A tyrosine flanked by two cysteines lies in a loop at the binding site on the target, a ferredoxin:thioredoxin reductase from the Asgard group. A 64-residue minibinder was modelled against this site, with two helices joined by a loop. All structures came from models, and the effects on binding were predicted by scoring those interfaces, not measured.

Target sequence: MKEKTAEDVSKYVKQVADKRGWILHPNDDGTLDMLVDGLKDYYNRVGYFNCPCRDSYEDMKFDRDIMCPCDYAQPDIDEFGRCYCALFLDPDFDFKVEIEMIPERRPEEKW

Starting binder: QLKQLRKALRHKLEFILKFLKVVKKQRKKKSSKSESASHNFLAVIAQQMIYQFIKRLRKLLKIQ

A model of the two together, with the target as the first chain:
Amino acid sequence: MKEKTAEDVSKYVKQVADKRGWILHPNDDGTLDMLVDGLKDYYNRVGYFNCPCRDSYEDMKFDRDIMCPCDYAQPDIDEFGRCYCALFLDPDFDFKVEIEMIPERRPEEKW
Amino acid sequence: QLKQLRKALRHKLEFILKFLKVVKKQRKKKSSKSESASHNFLAVIAQQMIYQFIKRLRKLLKIQ
């Protein structure tokens, strides 16, 4: 009903991270700001939070598994230290190691 | 349906372009100093989004 601001979205993702035992991207390069903006714009247009880095059908019936926090976040964090868009990280993430693309865990039939 | 999906792809493209603009801006800021390209979440995330976008486009073309 009410549009969400970047501050509203920042509070939401912080609550998610705290509840799940994750940390947010440290935003040393502006990544967190961009992801928050993507979540906000999507929410204000579509009406729910969705992964900012995946393609959406903009229909909750097809996007349920990639609503943020997505079904794949915990397994990706367990295996690679971060979720697909890097919004959420393992608390022990090693920022000294060069990051690489991670594979898409979402089943291909849902793309 | 198809019309809604095209709109969703357009919005995603706009977001990807915003990411790339920030990547370009950061490289411009760092171009006056020797800088390794080894540490860059923005660039890697952009690559992941572009990969997803291209895969979606290929799927749509196959349907037609």
């Amino acid at each position: 009903m009410k549009e969400k601001t970047a501050e509203d979205v920042s509070k939401y993702v912080k609550q998610v991270a705290d509840k799940r035992g994750w940390i947010l991207h440290p935003n040393d390069d502006g990544t967190l700001d961009m992801l928050v903006d993507g979540l906000k714009d999507y929410y204000n247009r579509v009406g729910y939070f969705n992964c900012p880095c995946r393609d959406s059908y903009e229909d909750m019936k097809f996007d349920r598994d990639i609503m943020c926090p997505c079904d794949y976040a915990q397994p990706d964090i367990d295996e690679f230290g971060r979720c697909y868009c890097a919004l959420f990280l393992d608390p022990d993430f090693d920022f000294k190691v060069e990051i690489e693309m991670i594979p898409e865990r979402r089943p291909e039939e849902k793309w | 349906q198809l019309k809604q999906l095209r709109k969703a792809l357009r919005h995603k493209l706009e977001f990807i372009l915003k990411f790339l603009k920030v990547v370009k801006k950061q490289r411009k800021k760092k171009s006056s100093k020797s800088e390794s390209a080894s540490h860059n979440f923005l660039a890697v995330i952009a690559q992941q989004m572009i990969y997803q976008f291209i895969k979606r486009l290929r799927k749509l073309l196959k349907i037609q």

Every replacement was made in the binder, on the current lead, which at first was the starting design. Residues named as contact partners belong to the target.

## Trial 1: positions 15 and 42

Phenylalanine 15 to tryptophan was paired with leucine 42 to arginine. The phenylalanine, in the first helix, lay against Met34, Gly38 and Pro52; the leucine, in the second, against Asp29 and Thr31. The variant was predicted to bind more weakly and was dropped. The tryptophan added Leu35 and a hydrogen bond to the Pro52 backbone, and the arginine bonded to both of the leucine's partners. The binder's His39 lost its bond to Asp28, but the contacts offered no clear explanation.

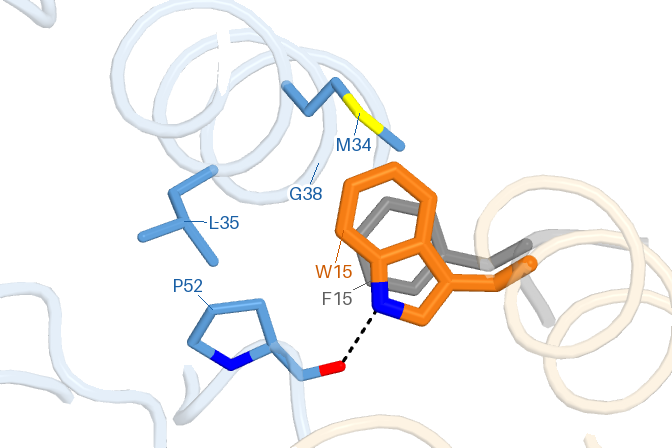
Phenylalanine 15 to tryptophan beside Met34, Leu35, Gly38 and Pro52, with the old side chain gray, the new one orange and target residues blue. In every panel, a dashed line is a polar contact in that particular model; some don't hold up in repeat predictions, and the text doesn't count them.

## Trial 2: positions 4 and 47

Glutamine 4 to histidine changed a residue that grazed Tyr57 and Glu58, and glutamine 47 to threonine one that rested on Met101. Predicted binding was essentially unchanged, and the current lead stayed. Histidine brushed Tyr57 and threonine still reached Met101, suggesting that neither contact needed glutamine.

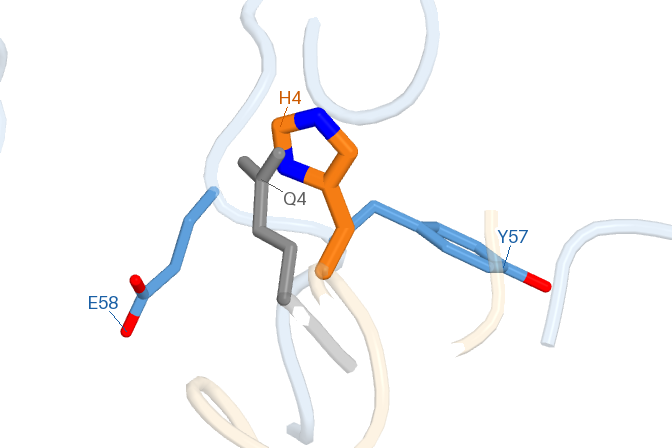
Glutamine 4 to histidine near Tyr57 and Glu58.

## Trial 3: positions 52 and 59

The second helix received glutamine 52 to alanine and lysine 59 to tyrosine. The glutamine had hydrogen-bonded to Tyr84 and Glu104, the lysine to the Trp111 backbone. The result was expected to bind about as well, and was not kept. Alanine only skimmed Asp55 and Tyr84, and tyrosine found no stable partner. Those bonds were apparently dispensable here, or offset by a new one from the binder's Arg56 to the Ser56 backbone.

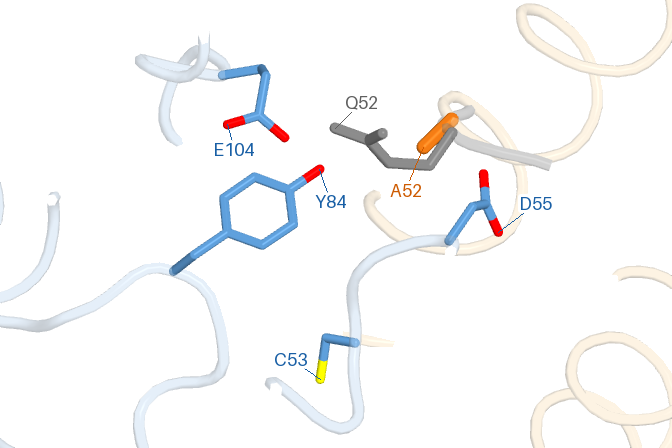
Glutamine 52 to alanine among Cys53, Asp55, Tyr84 and Glu104.

## Trial 4: positions 5, 26 and 52

This trial combined leucine 5 to isoleucine, glutamine 26 to asparagine and glutamine 52 to valine. The old residues contacted, respectively, Tyr57, the Asp29 backbone, and Tyr84 with Glu104. No real shift in affinity was predicted, so none was retained. Isoleucine and asparagine preserved their predecessors' contacts, while valine leaned on Tyr84 without hydrogen bonding, again implying that position 52 need not be polar.

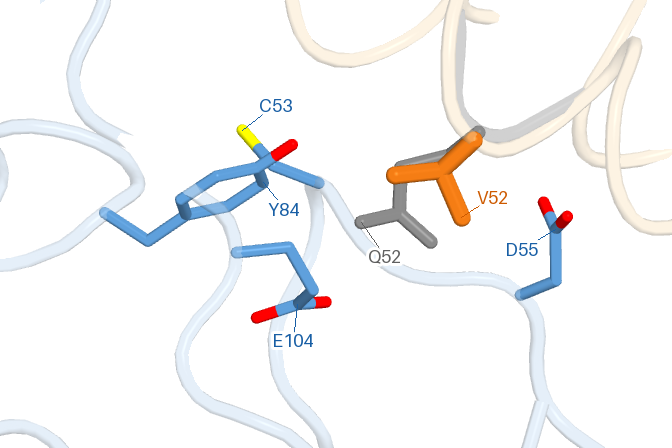
Glutamine 52 to valine among Cys53, Asp55, Tyr84 and Glu104.

## Trial 5: positions 4 and 12

Glutamine 4 to glutamate accompanied lysine 12 to tyrosine. The glutamine was peripheral, but the lysine hydrogen-bonded to the backbones of Pro52 and Arg54 and lay along Asp55. Modelled binding stayed level, leaving the current lead in place. Glutamate grazed Tyr57 and tyrosine made no lasting contact. The first helix exchanged several interactions, with its Lys7 now bonding to the Tyr57 backbone, which may have compensated.

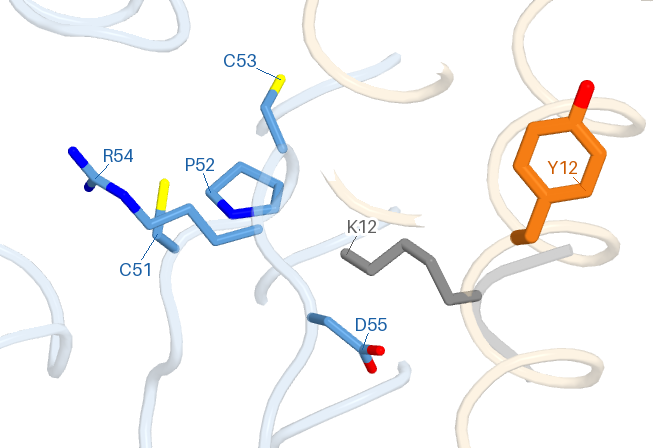
Lysine 12 to tyrosine beside the target loop from Cys51 to Asp55.

## Trial 6: positions 5 and 12

Leucine 5 to isoleucine, against Tyr57, returned with lysine 12 to glutamate, reversing the charge beside Pro52, Arg54 and Asp55. The pair was predicted to bind much as before and was set aside. Isoleucine kept Tyr57, while glutamate lost the backbone bonds and sat near the like-charged Asp55. New bonds from the binder's Arg56 to the Asp55 and Ser56 backbones perhaps balanced that.

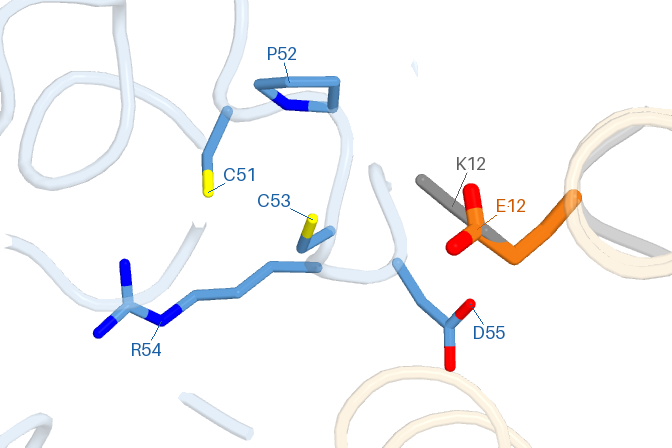
Lysine 12 to glutamate beside the target loop from Cys51 to Asp55.

## Trial 7: positions 15 and 41

Phenylalanine 15 to tyrosine, over Met34, Gly38 and Pro52, came with phenylalanine 41 to tryptophan. The latter position, at the start of the second helix, occupied a pocket lined by His25, Arg82, Ala86, Phe93, Phe95 and Ile99. This design was expected to be a stronger binder and became the current lead. Tyrosine hydrogen-bonded to the Met34 backbone, tryptophan kept the pocket contacts, and the binder's Ser38 gained bonds to Glu98 and Ile99. A larger ring plausibly filled the mostly hydrophobic pocket better, though the two replacements were not tested separately.

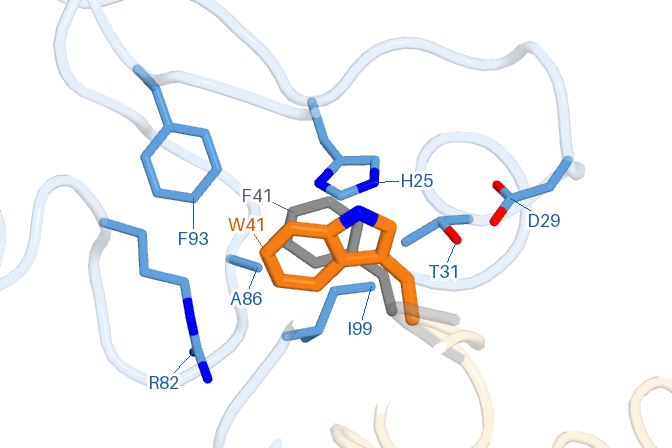
Phenylalanine 41 to tryptophan among His25, Asp29, Thr31, Arg82, Ala86, Phe93 and Ile99.

## Trial 8: positions 19, 56 and 59

Phenylalanine 19 to tyrosine, on Met34, joined arginine 56 to glutamate and lysine 59 to isoleucine. The arginine had bonded to the Asp55 and Ser56 backbones and rested on Tyr57; the lysine now bonded to Tyr57 and Trp111. Weaker binding was predicted, and all three were discarded. Tyrosine stayed on Met34, but positions 56 and 59 were left with packing alone. Glutamate cannot donate hydrogen bonds as arginine does and probably suited the acidic Asp55 poorly, although the cost could have been shared.

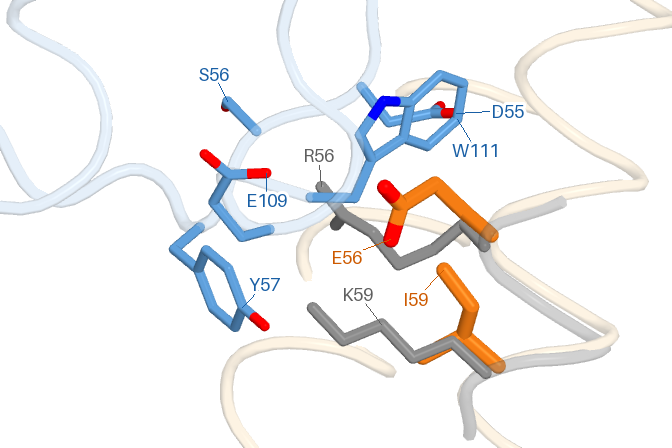
Arginine 56 to glutamate and lysine 59 to isoleucine near Asp55, Ser56, Tyr57, Glu109 and Trp111.

## Trial 9: positions 19 and 39

Phenylalanine 19 to tryptophan enlarged the ring on Met34, and histidine 39 to lysine changed a loop residue that brushed Ile99. Computed affinity hardly moved, and the current lead stood. Tryptophan extended to Leu35 and lysine reached Phe95, but the binder's Ser38 lost its bond to Glu98 and its Leu42 left Met34, so gains and losses may have cancelled.

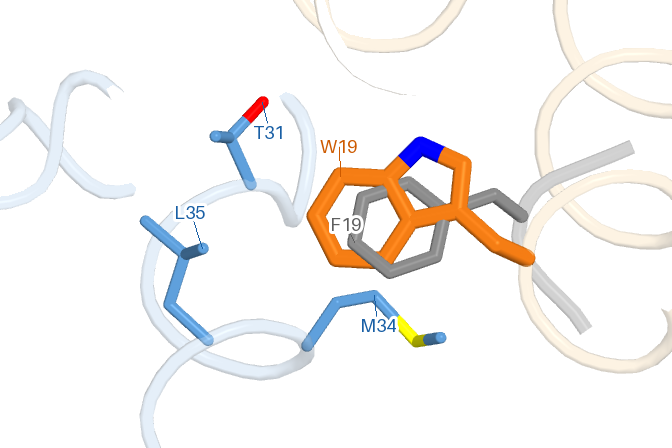
Phenylalanine 19 to tryptophan near Thr31, Met34 and Leu35.

## Trial 10: positions 19 and 59

Phenylalanine 19 to tyrosine, again on Met34, was tried with lysine 59 to arginine, at the contact with Tyr57 and Trp111. This combination was expected to be a weaker binder and went no further. Tyrosine gained no partner, and arginine traded the lysine's contacts for the Glu108 backbone. As in trial 8, the binder's Ser38 lost its bonds to Glu98 and Ile99. A hydroxyl may have suited the nonpolar Met34 badly, but both trials also changed position 59.

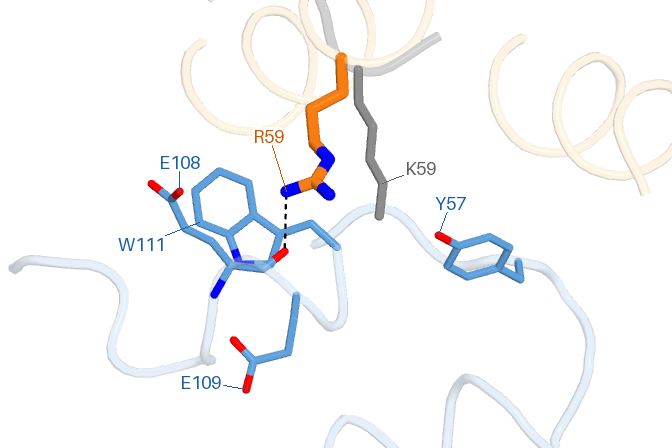
Lysine 59 to arginine near Tyr57, Glu108, Glu109 and Trp111.

## Trial 11: positions 19, 32 and 40

Phenylalanine 19 to tryptophan, on Met34, was combined with serine 32 to leucine and asparagine 40 to threonine. The serine, in the first helix, had no stable partner, and the loop asparagine grazed Ile99. The variant was predicted to bind more tightly and took over as the current lead. Tryptophan covered Met34 and Leu35, while the other two gained no contacts. Broader hydrophobic packing may have helped, but the same tryptophan brought no net gain in trial 9. Leucine, which favors helices more than serine does, could have contributed indirectly.

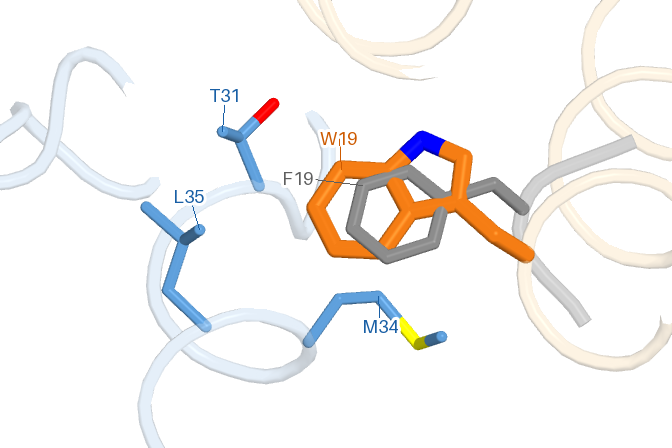
Phenylalanine 19 to tryptophan against Thr31, Met34 and Leu35.

## Trial 12: positions 12, 18 and 48

The replacements were lysine 12 to asparagine, lysine 18 to isoleucine and glutamine 48 to lysine. The first lysine bonded to Pro52 and Arg54, and the second formed a salt bridge with Asp37. The glutamine, midway along the second helix, hydrogen-bonded to Arg82 and the Tyr84 and Ile102 backbones while lying against Met101. Predicted binding fell steeply, and the variant was rejected. No reliable binding arrangement emerged, so new contacts could not be read. Lysine, which cannot accept hydrogen bonds and would repel Arg82, was a plausible cause, as was the loss of the salt bridge.

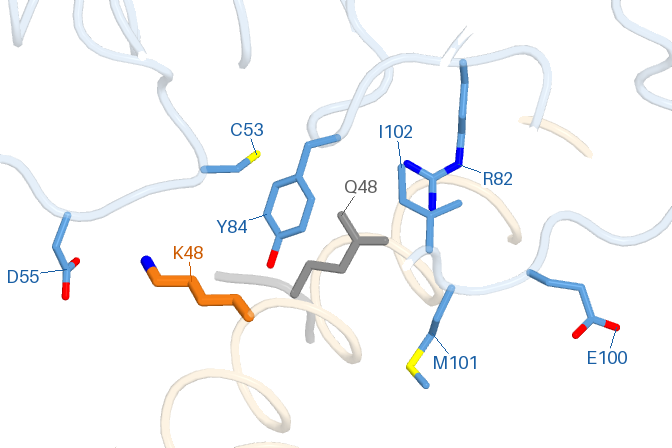
Glutamine 48 to lysine near Cys53, Asp55, Arg82, Tyr84 and Glu100 to Ile102.

## Trial 13: positions 4, 12 and 48

Glutamine 4 to phenylalanine and lysine 12 to glutamate, by Tyr57 and Pro52 respectively, accompanied glutamine 48 to tryptophan, within the network of Arg82, Tyr84 and Ile102. The design was expected to be a far weaker binder and was abandoned. Phenylalanine made no stable contact, and glutamate crowded Asp55. Tryptophan bonded to Tyr84 and packed against Met101 but lost Arg82 and Ile102. Since glutamate 12 had been tolerated earlier, the broken network seemed the likeliest cause.

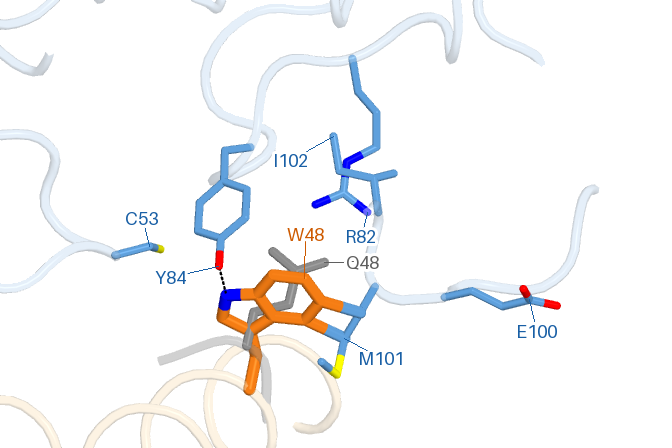
Glutamine 48 to tryptophan near Cys53, Arg82, Tyr84 and Glu100 to Ile102.

## Trial 14: positions 8, 12 and 48

Alanine 8 to aspartate, against Glu58, was made with lysine 12 to glutamate, beside Asp55, and glutamine 48 to lysine, beside Arg82. This one was predicted to bind much more weakly, and the current lead remained. The complex could not be modelled with confidence. Each replacement probably brought like charges together, though the repeated pattern pointed toward position 48, where an amide can both donate and accept hydrogen bonds.

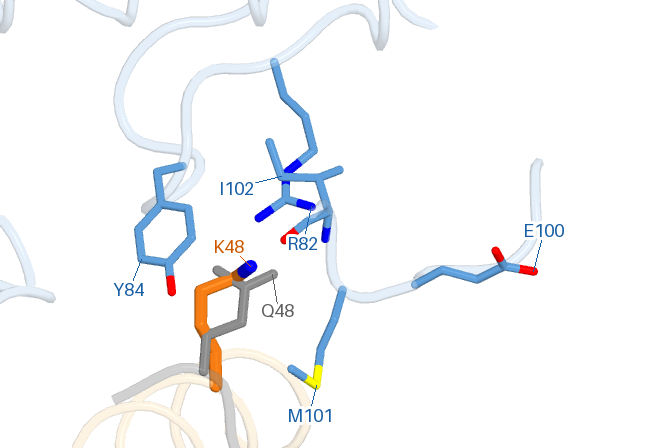
Glutamine 48 to lysine near Arg82, Tyr84 and Glu100 to Ile102.

## Trial 15: positions 5 and 51

Leucine 5 to valine shortened the side chain on Tyr57, and tyrosine 51 to glutamine removed a second-helix ring that skimmed Tyr84 and Met101. Expected binding was comparable, and neither was carried forward. Valine still met Tyr57 and glutamine settled on Met101, so neither position seemed to require its original bulk.

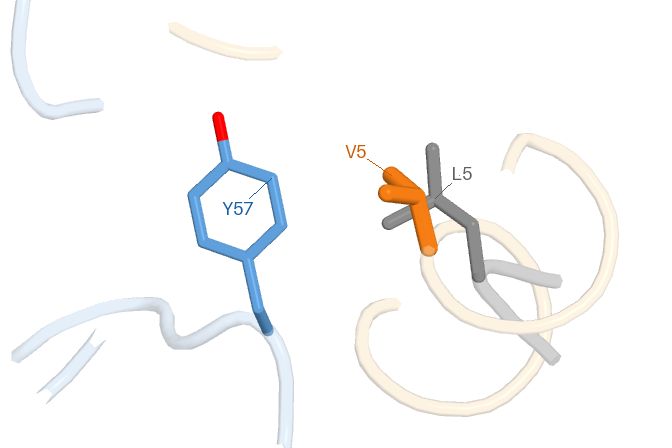
Leucine 5 to valine against Tyr57.

## Trial 16: positions 12 and 58

Lysine 12 to glutamine, at the contact with Pro52, Arg54 and Asp55, was paired with arginine 58 to lysine, which changed a second-helix residue lacking a stable partner. Tighter binding was predicted, making this the current lead. Glutamine kept the Pro52 backbone bond and added one to Tyr42, while position 58 remained unengaged. The amide probably helped by bridging a target helix and loop, as the tyrosine and glutamate tried there had not.

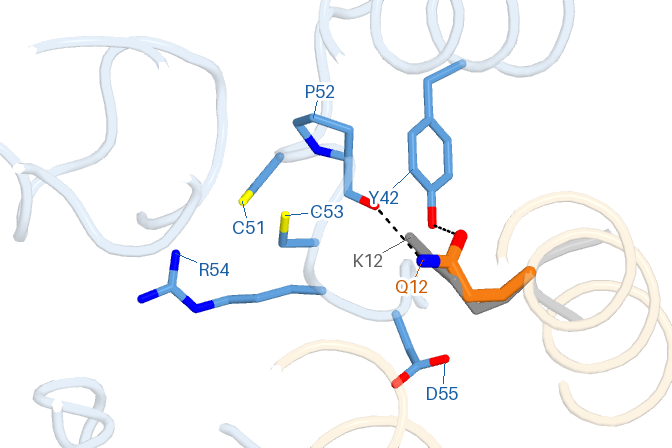
Lysine 12 to glutamine near Tyr42 and the loop from Cys51 to Asp55.

## Trial 17: positions 5 and 12

Leucine 5 to isoleucine, on Tyr57, came with glutamine 12 to lysine, at the link between Tyr42 and Pro52. The variant was expected to be a weaker binder and was not adopted. Isoleucine kept Tyr57; lysine recovered its former contacts but missed Tyr42. Because isoleucine had appeared harmless twice, this supported glutamine 12 as the source of the preceding gain.

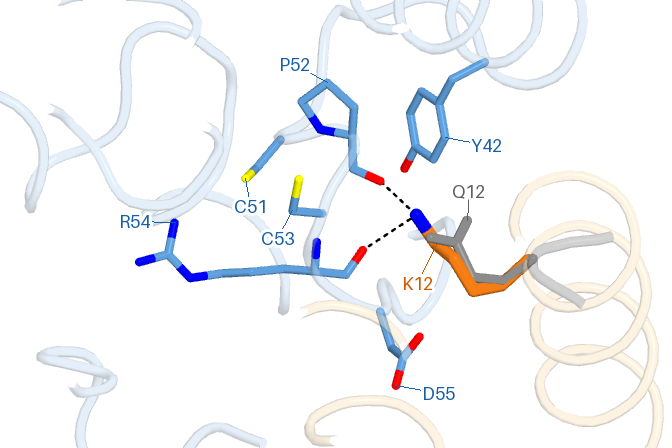
Glutamine 12 to lysine near Tyr42 and the loop from Cys51 to Asp55.

## Trial 18: positions 45 and 52

Isoleucine 45 to valine trimmed a second-helix residue resting on Cys85 and Ala86, and glutamine 52 to glycine removed a side chain touching Arg54, Tyr84 and Glu104. The pair was predicted to bind more weakly, so the current lead held. Both new residues made only glancing contact. Alanine and valine had been tolerated at 52, so lost packing at 45 or glycine's tendency to loosen a helix seemed likelier than the missing hydrogen bonds.

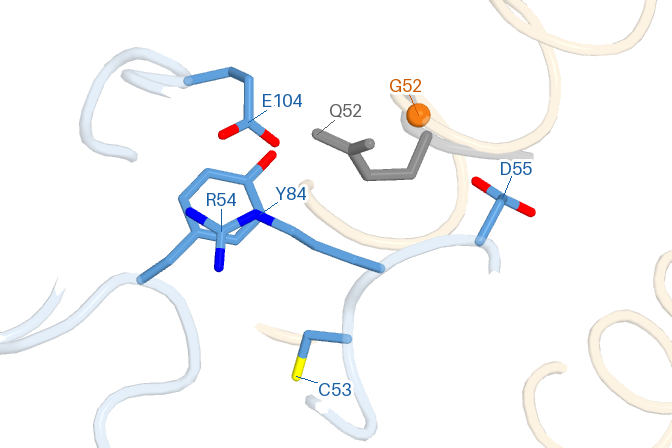
Glutamine 52 to glycine among Cys53, Arg54, Asp55, Tyr84 and Glu104.

## Trial 19: positions 47 and 56

Glutamine 47 to tyrosine, at the edge of Met101, accompanied arginine 56 to tyrosine. The arginine bonded to the Asp55 backbone and lay against Asp55 and Tyr57, near the like-charged Arg106. The result was expected to be a much weaker binder and was discarded. Position 47 remained marginal, while tyrosine 56 added Trp111 but lost the backbone bond. As in trial 8, a positive hydrogen-bond donor seemed preferable beside Asp55, though the contacts hardly explained so large a drop.

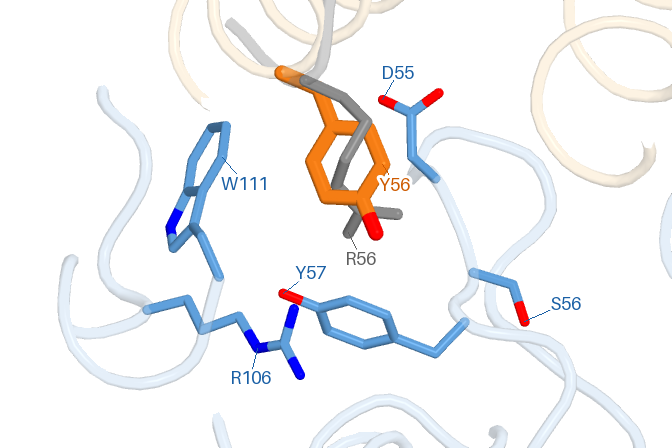
Arginine 56 to tyrosine near Asp55, Ser56, Tyr57, Arg106 and Trp111.

## The final design and what the site favored

The best design was that of trial 16, carrying the replacements from trials 7, 11 and 16. It was predicted to bind far more tightly than the start, with a confidently modelled interface.

Final binder: QLKQLRKALRHQLEYILKWLKVVKKQRKKKSLKSESASHTWLAVIAQQMIYQFIKRLKKLLKIQ

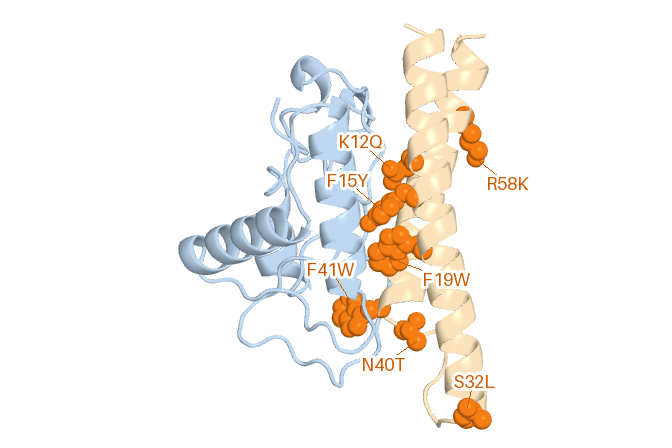
The final complex, with the target pale blue, the binder pale orange and side chains that differ from the start as orange spheres.

On the binder's second helix, the predictions favored glutamine at 48, bonding to the target's Arg82, Tyr84 and Ile102, although it was never replaced alone. They also favored tryptophan at 41 in the hydrophobic pocket, isoleucine at 45 against Cys85 and Ala86, arginine at 56 beside Asp55 and, less certainly, lysine at 59 by Tyr57 and Trp111.

On the first helix, they favored glutamine at 12, linking the target's Tyr42 and Pro52, with tyrosine at 15 and tryptophan at 19 around Met34. The aromatic gains came only in combinations. Binder positions 4, 5, 47, 51 and 52 tolerated some variation.

The predictions argued against lysine or tryptophan at 48 and against glutamate or tyrosine at 56. More tentatively, they disfavored tyrosine at 19, tryptophan at 15 with arginine at 42, and valine at 45 with glycine at 52.